The target was a MoaD/ThiS family protein from Ectothiorhodospiraceae.

Target sequence: MRVTVSASIMLEDYLPTTESDGQNENSERTITLDLPEASGPLDVMKAAGIPEDAAPLISLNGAVIPRSRQSEQTINEGDHLHFMPSLKGG

Starting minibinder: GVEVYEAENADGETQYLVRFDPGRPADAQAIRDKKGNFKLVPNRPMTEEETQAVLKALKEYLKQQ

Computed backbone of the complex, before any changes:
């Protein structure tokens, strides 16, 4: 199963380095991951190199997955996941 | 228009997501500090004008709640 992954600027450096094409604009860097069938968003996070203790927000095709549903959310071939930082209010 | 929506941080607190374009990733995130002020974290480089637009949208969103 293949999915695409992007991340906000604070998390982008965790993503696997692909051969750079020299793009240097606001375009979101997107990588493709090949994962086992029945993988979930947390499996994608791990495969993308984002540490579990970062506890990021996860968006599936533009819709944020509630944290209580991250472990049960179904992912399909061709889905796009976007990772964003969890903020702390202090 | 600027869209604001909510998510939960790792501690169950509300954080806010702001995007200028529907259907695209959020351009900025925000959370309220202990004093009630917004801590704003851009998801990409943003101009000061864009930053002020985000703050305005967040304040307006809270008034409608």
């Amino acid at each position: 199963m293949r999915v695409t992954v992007s991340a906000s600027i604070m998390l982008e450096d965790y993503l696997p380095t692909t051969e750079s094409d020299g793009q240097n604009e606001n375009s979101e860097r997107t990588i493709t991951l090949d994962l086992p069938e029945a993988s979930g968003p947390l499996d994608v996070m791990k495969a993308a190199g984002i540490p579990e203790d970062a506890a990021p927000l996860i968006s599936l095709n533009g819709a944020v997955i509630p944290r209580s549903r991250q472990s049960e959310q179904t992912i399909n071939e061709g889905d796009h996941l976007h990772f964003m930082p969890s903020l702390k209010g202090g | 228009g600027v869209e604001v929506y909510e998510a939960e941080n790792a501690d169950g607190e509300t954080q806010y997501l702001v995007r200028f374009d529907p259907g695209r990733p959020a351009d900025a995130q925000a959370i309220r500090d202990k004093k009630g002020n917004f801590k704003l974290v851009p998801n990409r480089p943003m101009t000061e004008e864009e930053t002020q637009a985000v703050l305005k949208a967040l304040k307006e969103y809270l008034k409608q709640q």

Every structure and every effect on binding here came from a prediction model, and none was measured.

## Round 1

We begin with E8W/D33L/K34Y, which we will write as E8→W/D33→L/K34→Y. On the binder's first strand, the E8 backbone hydrogen-bonded to target R67. D33, on the third strand, grazed target G89, and loop residue K34 lay against target G90, bonding to its backbone.

The predicted outcome was a large loss of affinity. The model could no longer place the binder reliably, so no contacts explained which mutation was responsible. The starting design remained the running best.

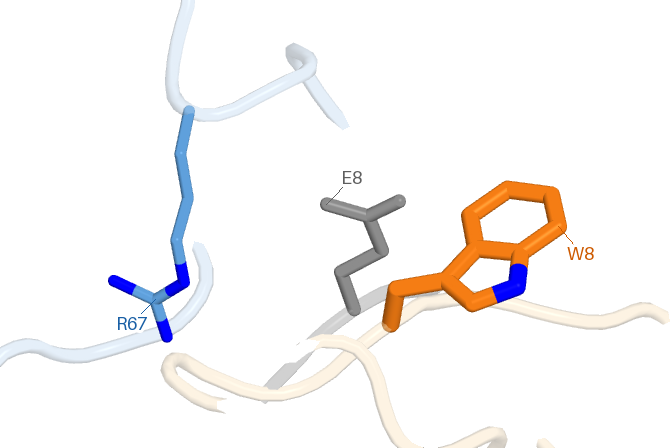
E8→W near target R67, with the old side chain in gray, the new one in orange and the target's residues in blue. Only one of the repeated predictions is pictured each time, with dashes for its possible hydrogen bonds; some don't hold up in repeat predictions, and the text doesn't count them.

## Round 2

Next came two loop mutations, D21→E/A26→F. D21 had no lasting contact with the target, and A26 only just reached target M84.

Assessed against the target, this variant showed a predicted gain in affinity and became the running best. E21 still had no partner, but F26 settled against target V64 and M84. The ring probably helped by covering a hydrophobic patch too distant for alanine, though neither mutation was tried alone.

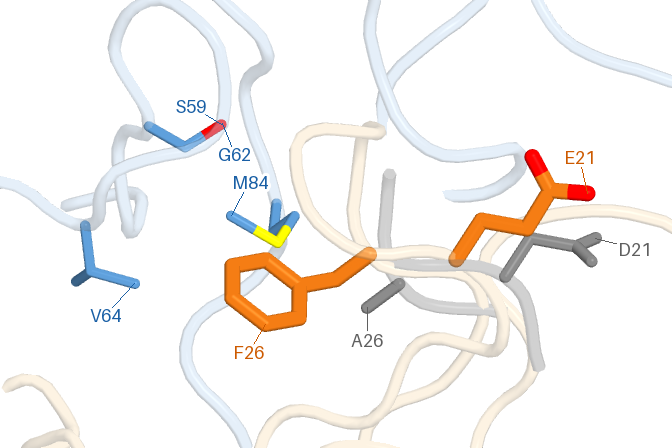
D21→E/A26→F, with target S59, G62, V64 and M84.

## Round 3

A10→E/L17→F changed a loop alanine whose backbone bonded to target S86, and a second-strand leucine that rested on target L57 and M84.

Per the model, binding moved sharply downward, and the pair was dropped. E10 formed a hydrogen bond to target S86 and a salt bridge with target K88, while F17 kept the leucine's partners. Yet binder E8 and N9 lost their backbone bonds to target R67, and binder Q15 left target L57. Either larger side chain may have shifted the strands, costing more than the salt bridge returned.

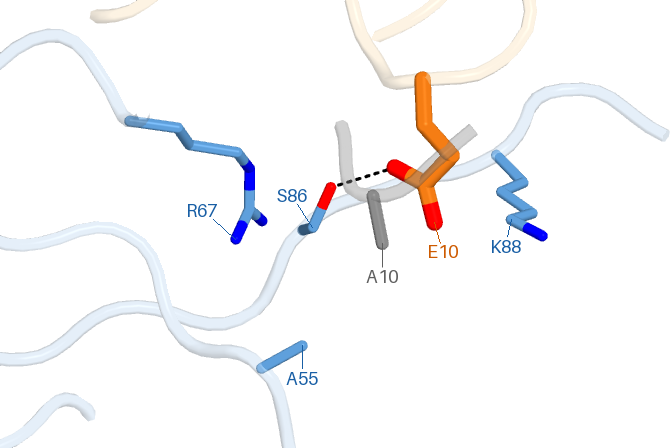
A10→E among target A55, R67, S86 and K88.

## Round 4

I31→L/V41→M exchanged hydrophobic side chains. On the third strand, I31 lay along L87, K88 and G89 of the target's C-terminal tail. On the fourth, V41 touched target M10 and L87.

From what the model said, the pair likely diminished binding, so it was set aside. M41 kept the same partners, but L31 no longer reached target G89. Isoleucine's branching may have suited the tail better, although methionine's extra length could also have mattered.

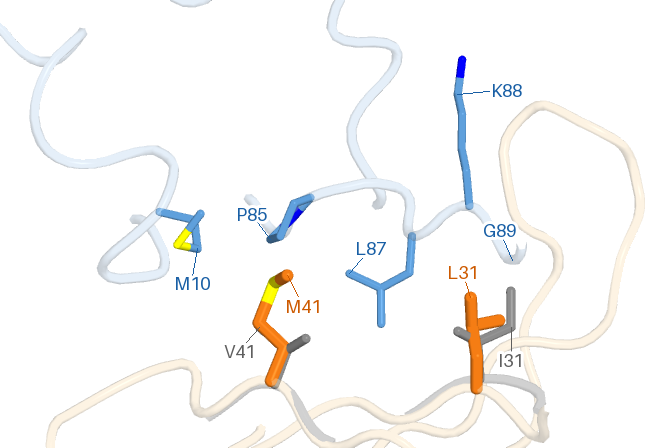
I31→L/V41→M, with target M10, P85, L87, K88 and G89.

## Round 5

F26→L/D33→N replaced the loop ring covering target V64 and M84, along with the aspartate at the edge of target G89.

After these mutations, the binder was expected to show much less affinity than the running best. L26 held only target M84, and N33 had no regular partner. Binder P25 also came off target H82, and binder Q29 lost its bond to target P85. Perhaps the ring had been steadying that whole stretch.

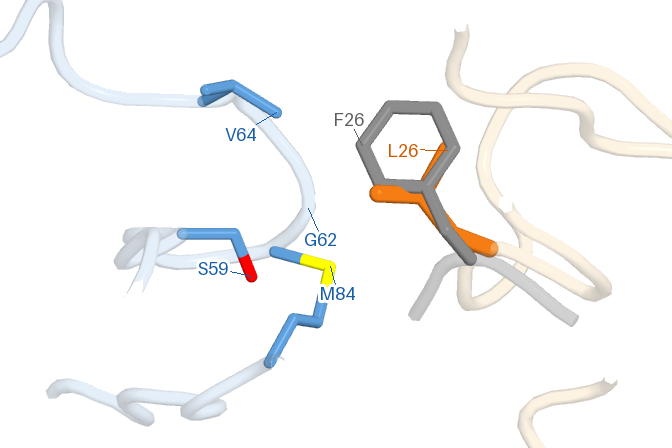
F26→L beside target S59, G62, V64 and M84.

## Round 6

Now consider R19→Y/I31→D. From the second strand, R19 hydrogen-bonded to the backbone of target G62, while I31 supported the target's tail.

The computed result was a steep loss of affinity, with no dependable bound arrangement to inspect. Placing a charge beside target L87 was a plausible cause, as was giving up the arginine's bond.

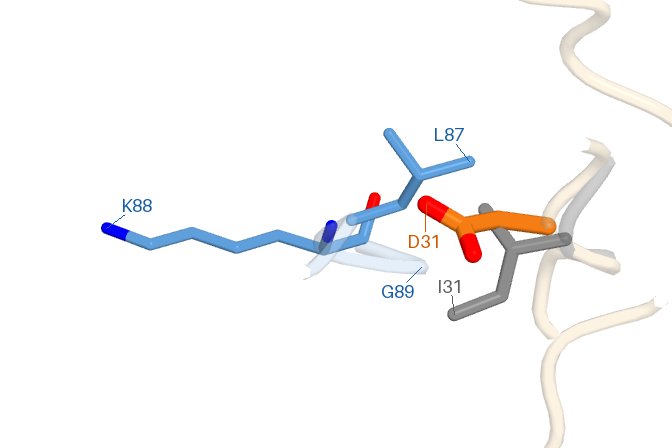
I31→D laid onto the earlier design's pose, with target L87, K88 and G89.

## Round 7

K39→S/R44→K altered two basic residues. K39, on the fourth strand, brushed target K88, and R44, in a loop, had no consistent contact.

Set against the target, the variant showed a modelled loss in affinity and was not kept. Neither new side chain engaged the target. With only a marginal touch gone, the contacts explained little.

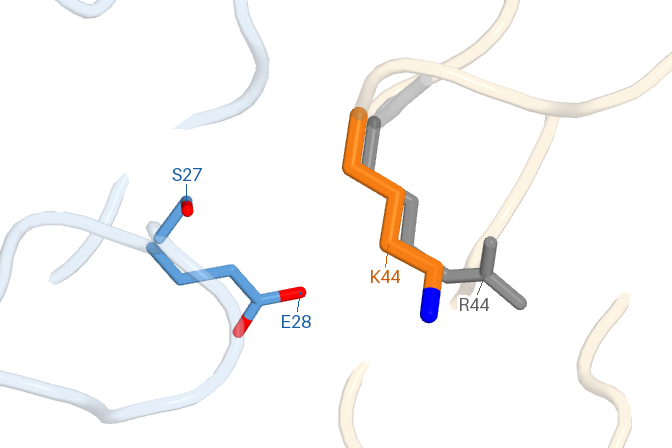
R44→K, with target S27 and E28.

## Round 8

G23→N/K39→R changed that same lysine near target K88, together with a loop glycine that skimmed target N61 and G62.

According to the model, binding moved upward, and both mutations joined E21 and F26 in the running best. N23 stayed as peripheral as the glycine. R39, however, hydrogen-bonded to the backbone of target K88, and binder E13 gained a bond to that of target G89. Arginine's reach and hydrogen-bond donors plausibly helped secure the tail, though N23 may have contributed.

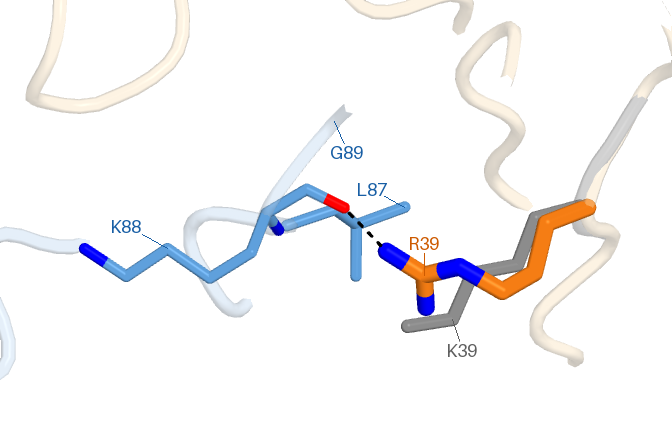
K39→R alongside target L87, K88 and G89.

## Round 9

R24→M/R32→P removed two arginines at the rim. Loop residue R24 lightly touched target N26 and G62, and third-strand R32 did the same with target G89 and G90.

The model suggested that binding likely weakened greatly, and the running best stood. Neither replacement held a contact. Despite small gains elsewhere, binder Q15 lost its bond to target P85, and binder L17 and Q29 left target V64 and M84, respectively. Proline lacks a backbone NH and fits poorly in most strands, so it may have distorted the sheet.

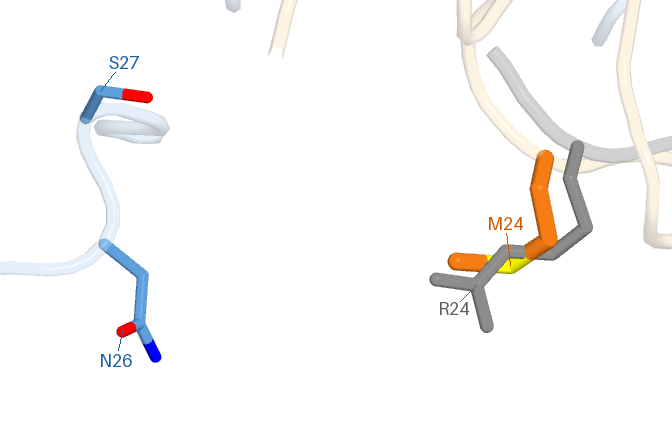
R24→M near target N26 and S27.

## Round 10

A10→Q/P45→K put long side chains into two loops. A10 bonded through its backbone to target S86, and P45 made glancing contact with target I9.

Afterward, the binder's predicted affinity was about level with the running best, which stayed unchanged. Q10 kept the backbone bond and leaned on target A55 and S86, binder Y5 met target V64, and K45 remained marginal. Notice that added contacts brought no clear benefit here.

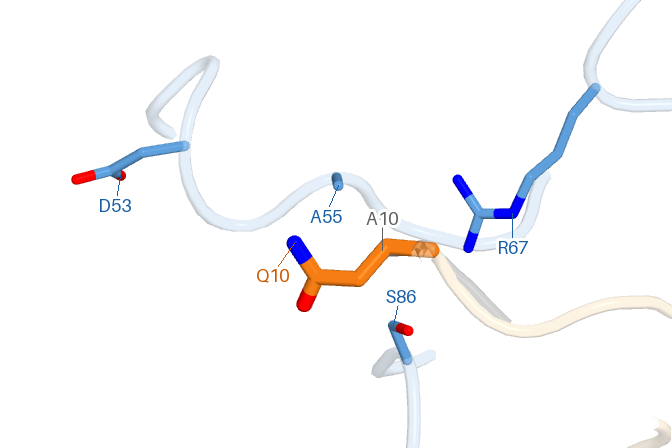
A10→Q, with target D53, A55, R67 and S86.

## Round 11

A10→K/V18→F/P45→K revisited those loop positions, beside target S86 and I9, and added a second-strand valine that had no stable target contact.

The predicted outcome was a gain of affinity, and all three mutations were carried forward. K10 made the same contacts as glutamine had, F18 did not engage the target, and K45 still only grazed target I9. Binder L17 even lost target V64 and M84, so contacts alone did not explain the gain. Lysine's charge may have suited nearby target D53, or F18 may have adjusted the binder's own packing.

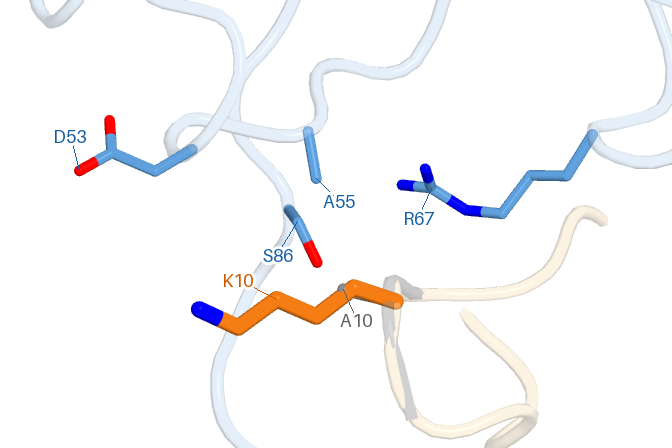
A10→K, with target D53, A55, R67 and S86.

## Round 12

Next was F26→L/R32→I. F26 covered target V64 and M84, and R32 by now shared a backbone-to-backbone hydrogen bond with target G90.

Evaluated against the target, the variant showed a large computed loss in affinity, and its placement became uncertain. Both variants carrying L26 had now fared badly, which pointed toward a need for the ring, although each carried another mutation.

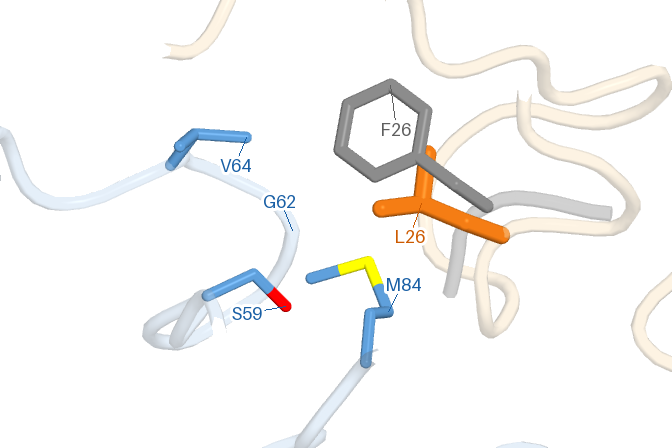
F26→L, with target S59, G62, V64 and M84.

## Round 13

I31→D/R39→V changed two residues holding the target's tail. I31 lay along target L87 through G89, and R39 bonded to the backbone of target K88.

Per the model, binding fell far below the running best. D31 still touched target L87 and K88 and even bonded to the backbone of target K88 and G89, while V39 lost contact. Those new bonds probably could not repay the cost of stripping water from a carboxylate and removing the arginine.

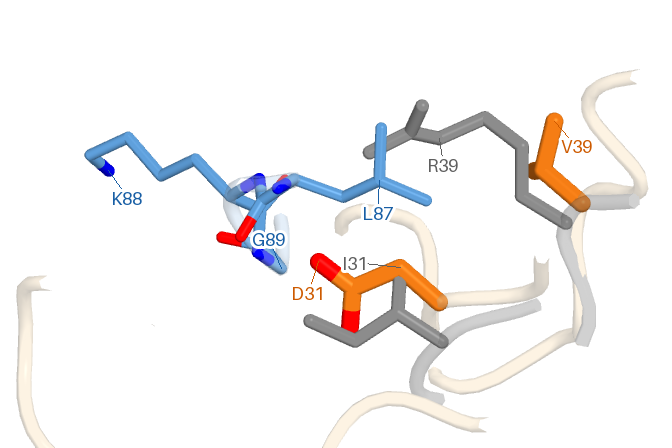
I31→D/R39→V beside target L87, K88 and G89.

## Round 14

I31→V/N43→Y shortened the isoleucine against the target's tail and enlarged a loop asparagine. N43 sat against target S8 and paired its backbone with that of target I9.

By the model's account, this likely reduced binding severely, and it was discarded. V31 lost target K88. Y43 reached target M84 and P85 but gave up the backbone pairing. Although other contacts appeared, binder Q15 lost its packing against target L57 and L87 and its bond to target P85. The bulky tyrosine may have pushed the interface out of alignment.

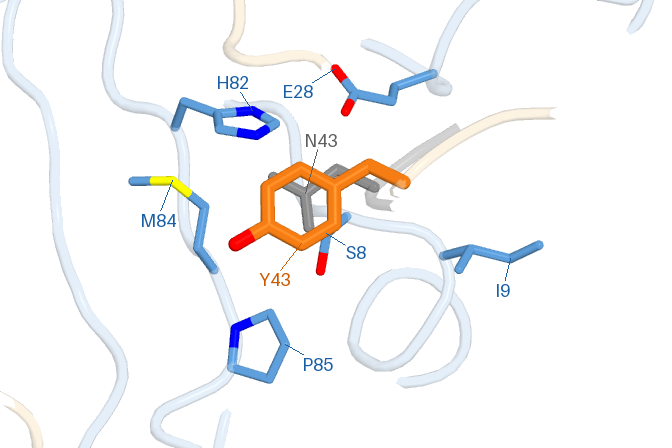
N43→Y among target S8, I9, E28, H82, M84 and P85.

## Round 15

N9→K/K34→E added one charge and reversed another. First-strand N9 bonded through its backbone to target R67 and also to the backbone of target L87, while K34 rested on target G90.

With these mutations, the binder was predicted to have far less affinity than the running best, and no trustworthy pose emerged. We can only speculate that K9 was repelled by target R67, or E34 by the target's terminal carboxylate.

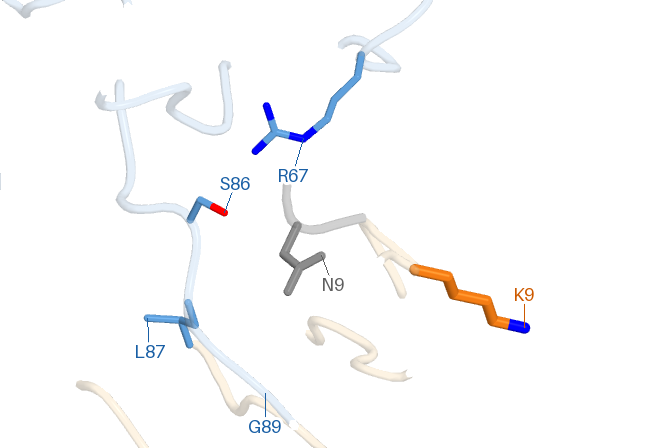
N9→K laid onto the earlier design's pose, with target R67, S86, L87 and G89.

## Round 16

Q15→N/A30→G trimmed a carbon from each of two side chains. Second-strand Q15 nestled against target L57 and L87 and bonded to the backbone of target P85 and L87. Third-strand A30 scarcely met target L87.

The computed outcome was a large loss of affinity, and neither mutation was kept. N15 held only target L87, and G30 stayed marginal. Binder E8 shifted to target L57 and S86, and both it and binder N9 lost their earlier hydrogen bonds. Asparagine seemed too short to span the site, and glycine may also have loosened its strand.

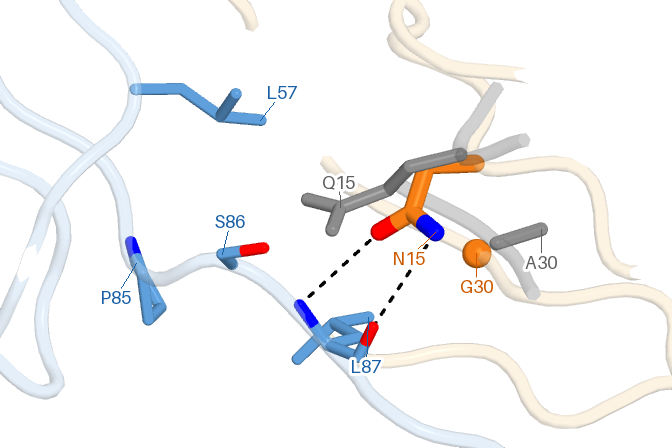
Q15→N/A30→G, with target L57, P85, S86 and L87.

## Round 17

Then came E13→D/R19→A/R44→H. Second-strand E13 lay on target G89 and bonded to the backbone of target G90. R19 bonded to target G62, and R44 now skirted target I9, N26 and E28.

Modelled against the target, the variant showed a heavy loss in affinity. D13 hardly reached target G89, A19 and H44 had no lasting partners, and binder Q29 lost its bond to target P85. The shorter side chains probably fell short of the target's backbone, though their effects could not be separated.

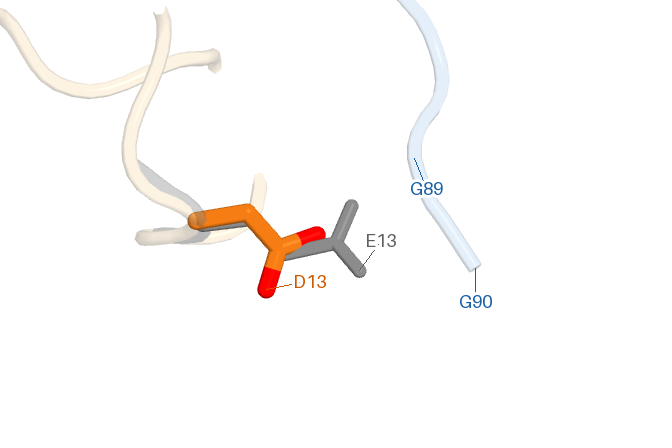
E13→D near target G89 and G90.

## Round 18

E13→L/N43→D replaced the glutamate that engaged target G89 and G90, and the asparagine that met target S8 and I9.

Per the model, binding moved downward from the running best. L13 still touched target G89 but lost the bond to target G90, and D43 kept the asparagine's contacts. Binder L17 and V41 gained some packing, while binder Q29 again lost its bond to target P85. The missing hydrogen bonds, or the new charge at position 43, may have outweighed that packing.

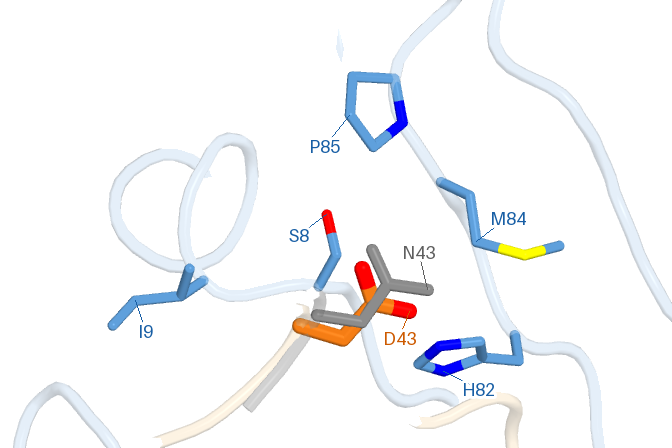
N43→D, with target S8, I9, H82, M84 and P85.

## The overall best

The design from round 11 finished on top, with predicted binding far better than the starting design's. It carried A10→K/V18→F/D21→E/G23→N/A26→F/K39→R/P45→K.

Final sequence: GVEVYEAENKDGETQYLFRFEPNRPFDAQAIRDKKGNFRLVPNRKMTEEETQAVLKALKEYLKQQ

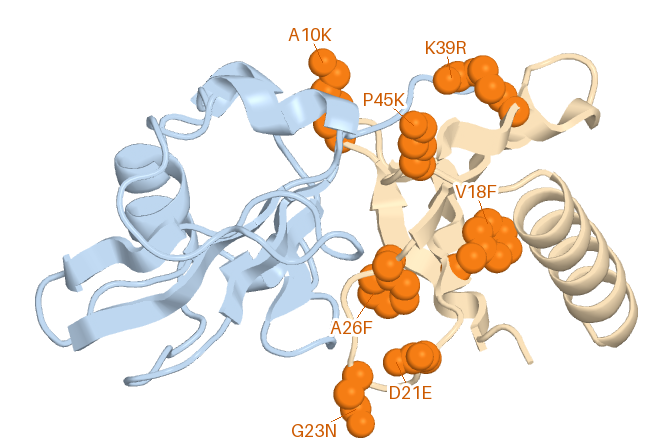
The whole final complex, with the target in pale blue, the binder in pale orange and the side chains that differ from the start as orange spheres.

So what did this target want? Because mutations always came in groups, each preference is an inference. Above all, the predictions favored a binder that held the target's tail, P85 through G90, by its backbone. That called for polar side chains with enough reach, as at binder E13, Q15, Q29 and R39, supported by N9 and by the backbones of K10 and R32. Beside them, hydrophobic I31 and V41 cradled target L87.

Away from the tail, the predictions favored an aromatic ring at binder position 26 over target V64 and M84, leucine at 17 against target L57, and arginine at 19 reaching target G62. They also favored intact backbone bonds from binder E8 and N9 to target R67, and from binder N43 to target I9. At binder position 10, the lysine variant fared best and the glutamate variant worst.

The predictions went against variants that shortened binder residues 13, 15, 19 or 39, replaced I31 or F26, added bulk at 43, or put proline or glycine into the third strand. They favored adding contacts around the existing hydrogen-bond network while leaving that network in place.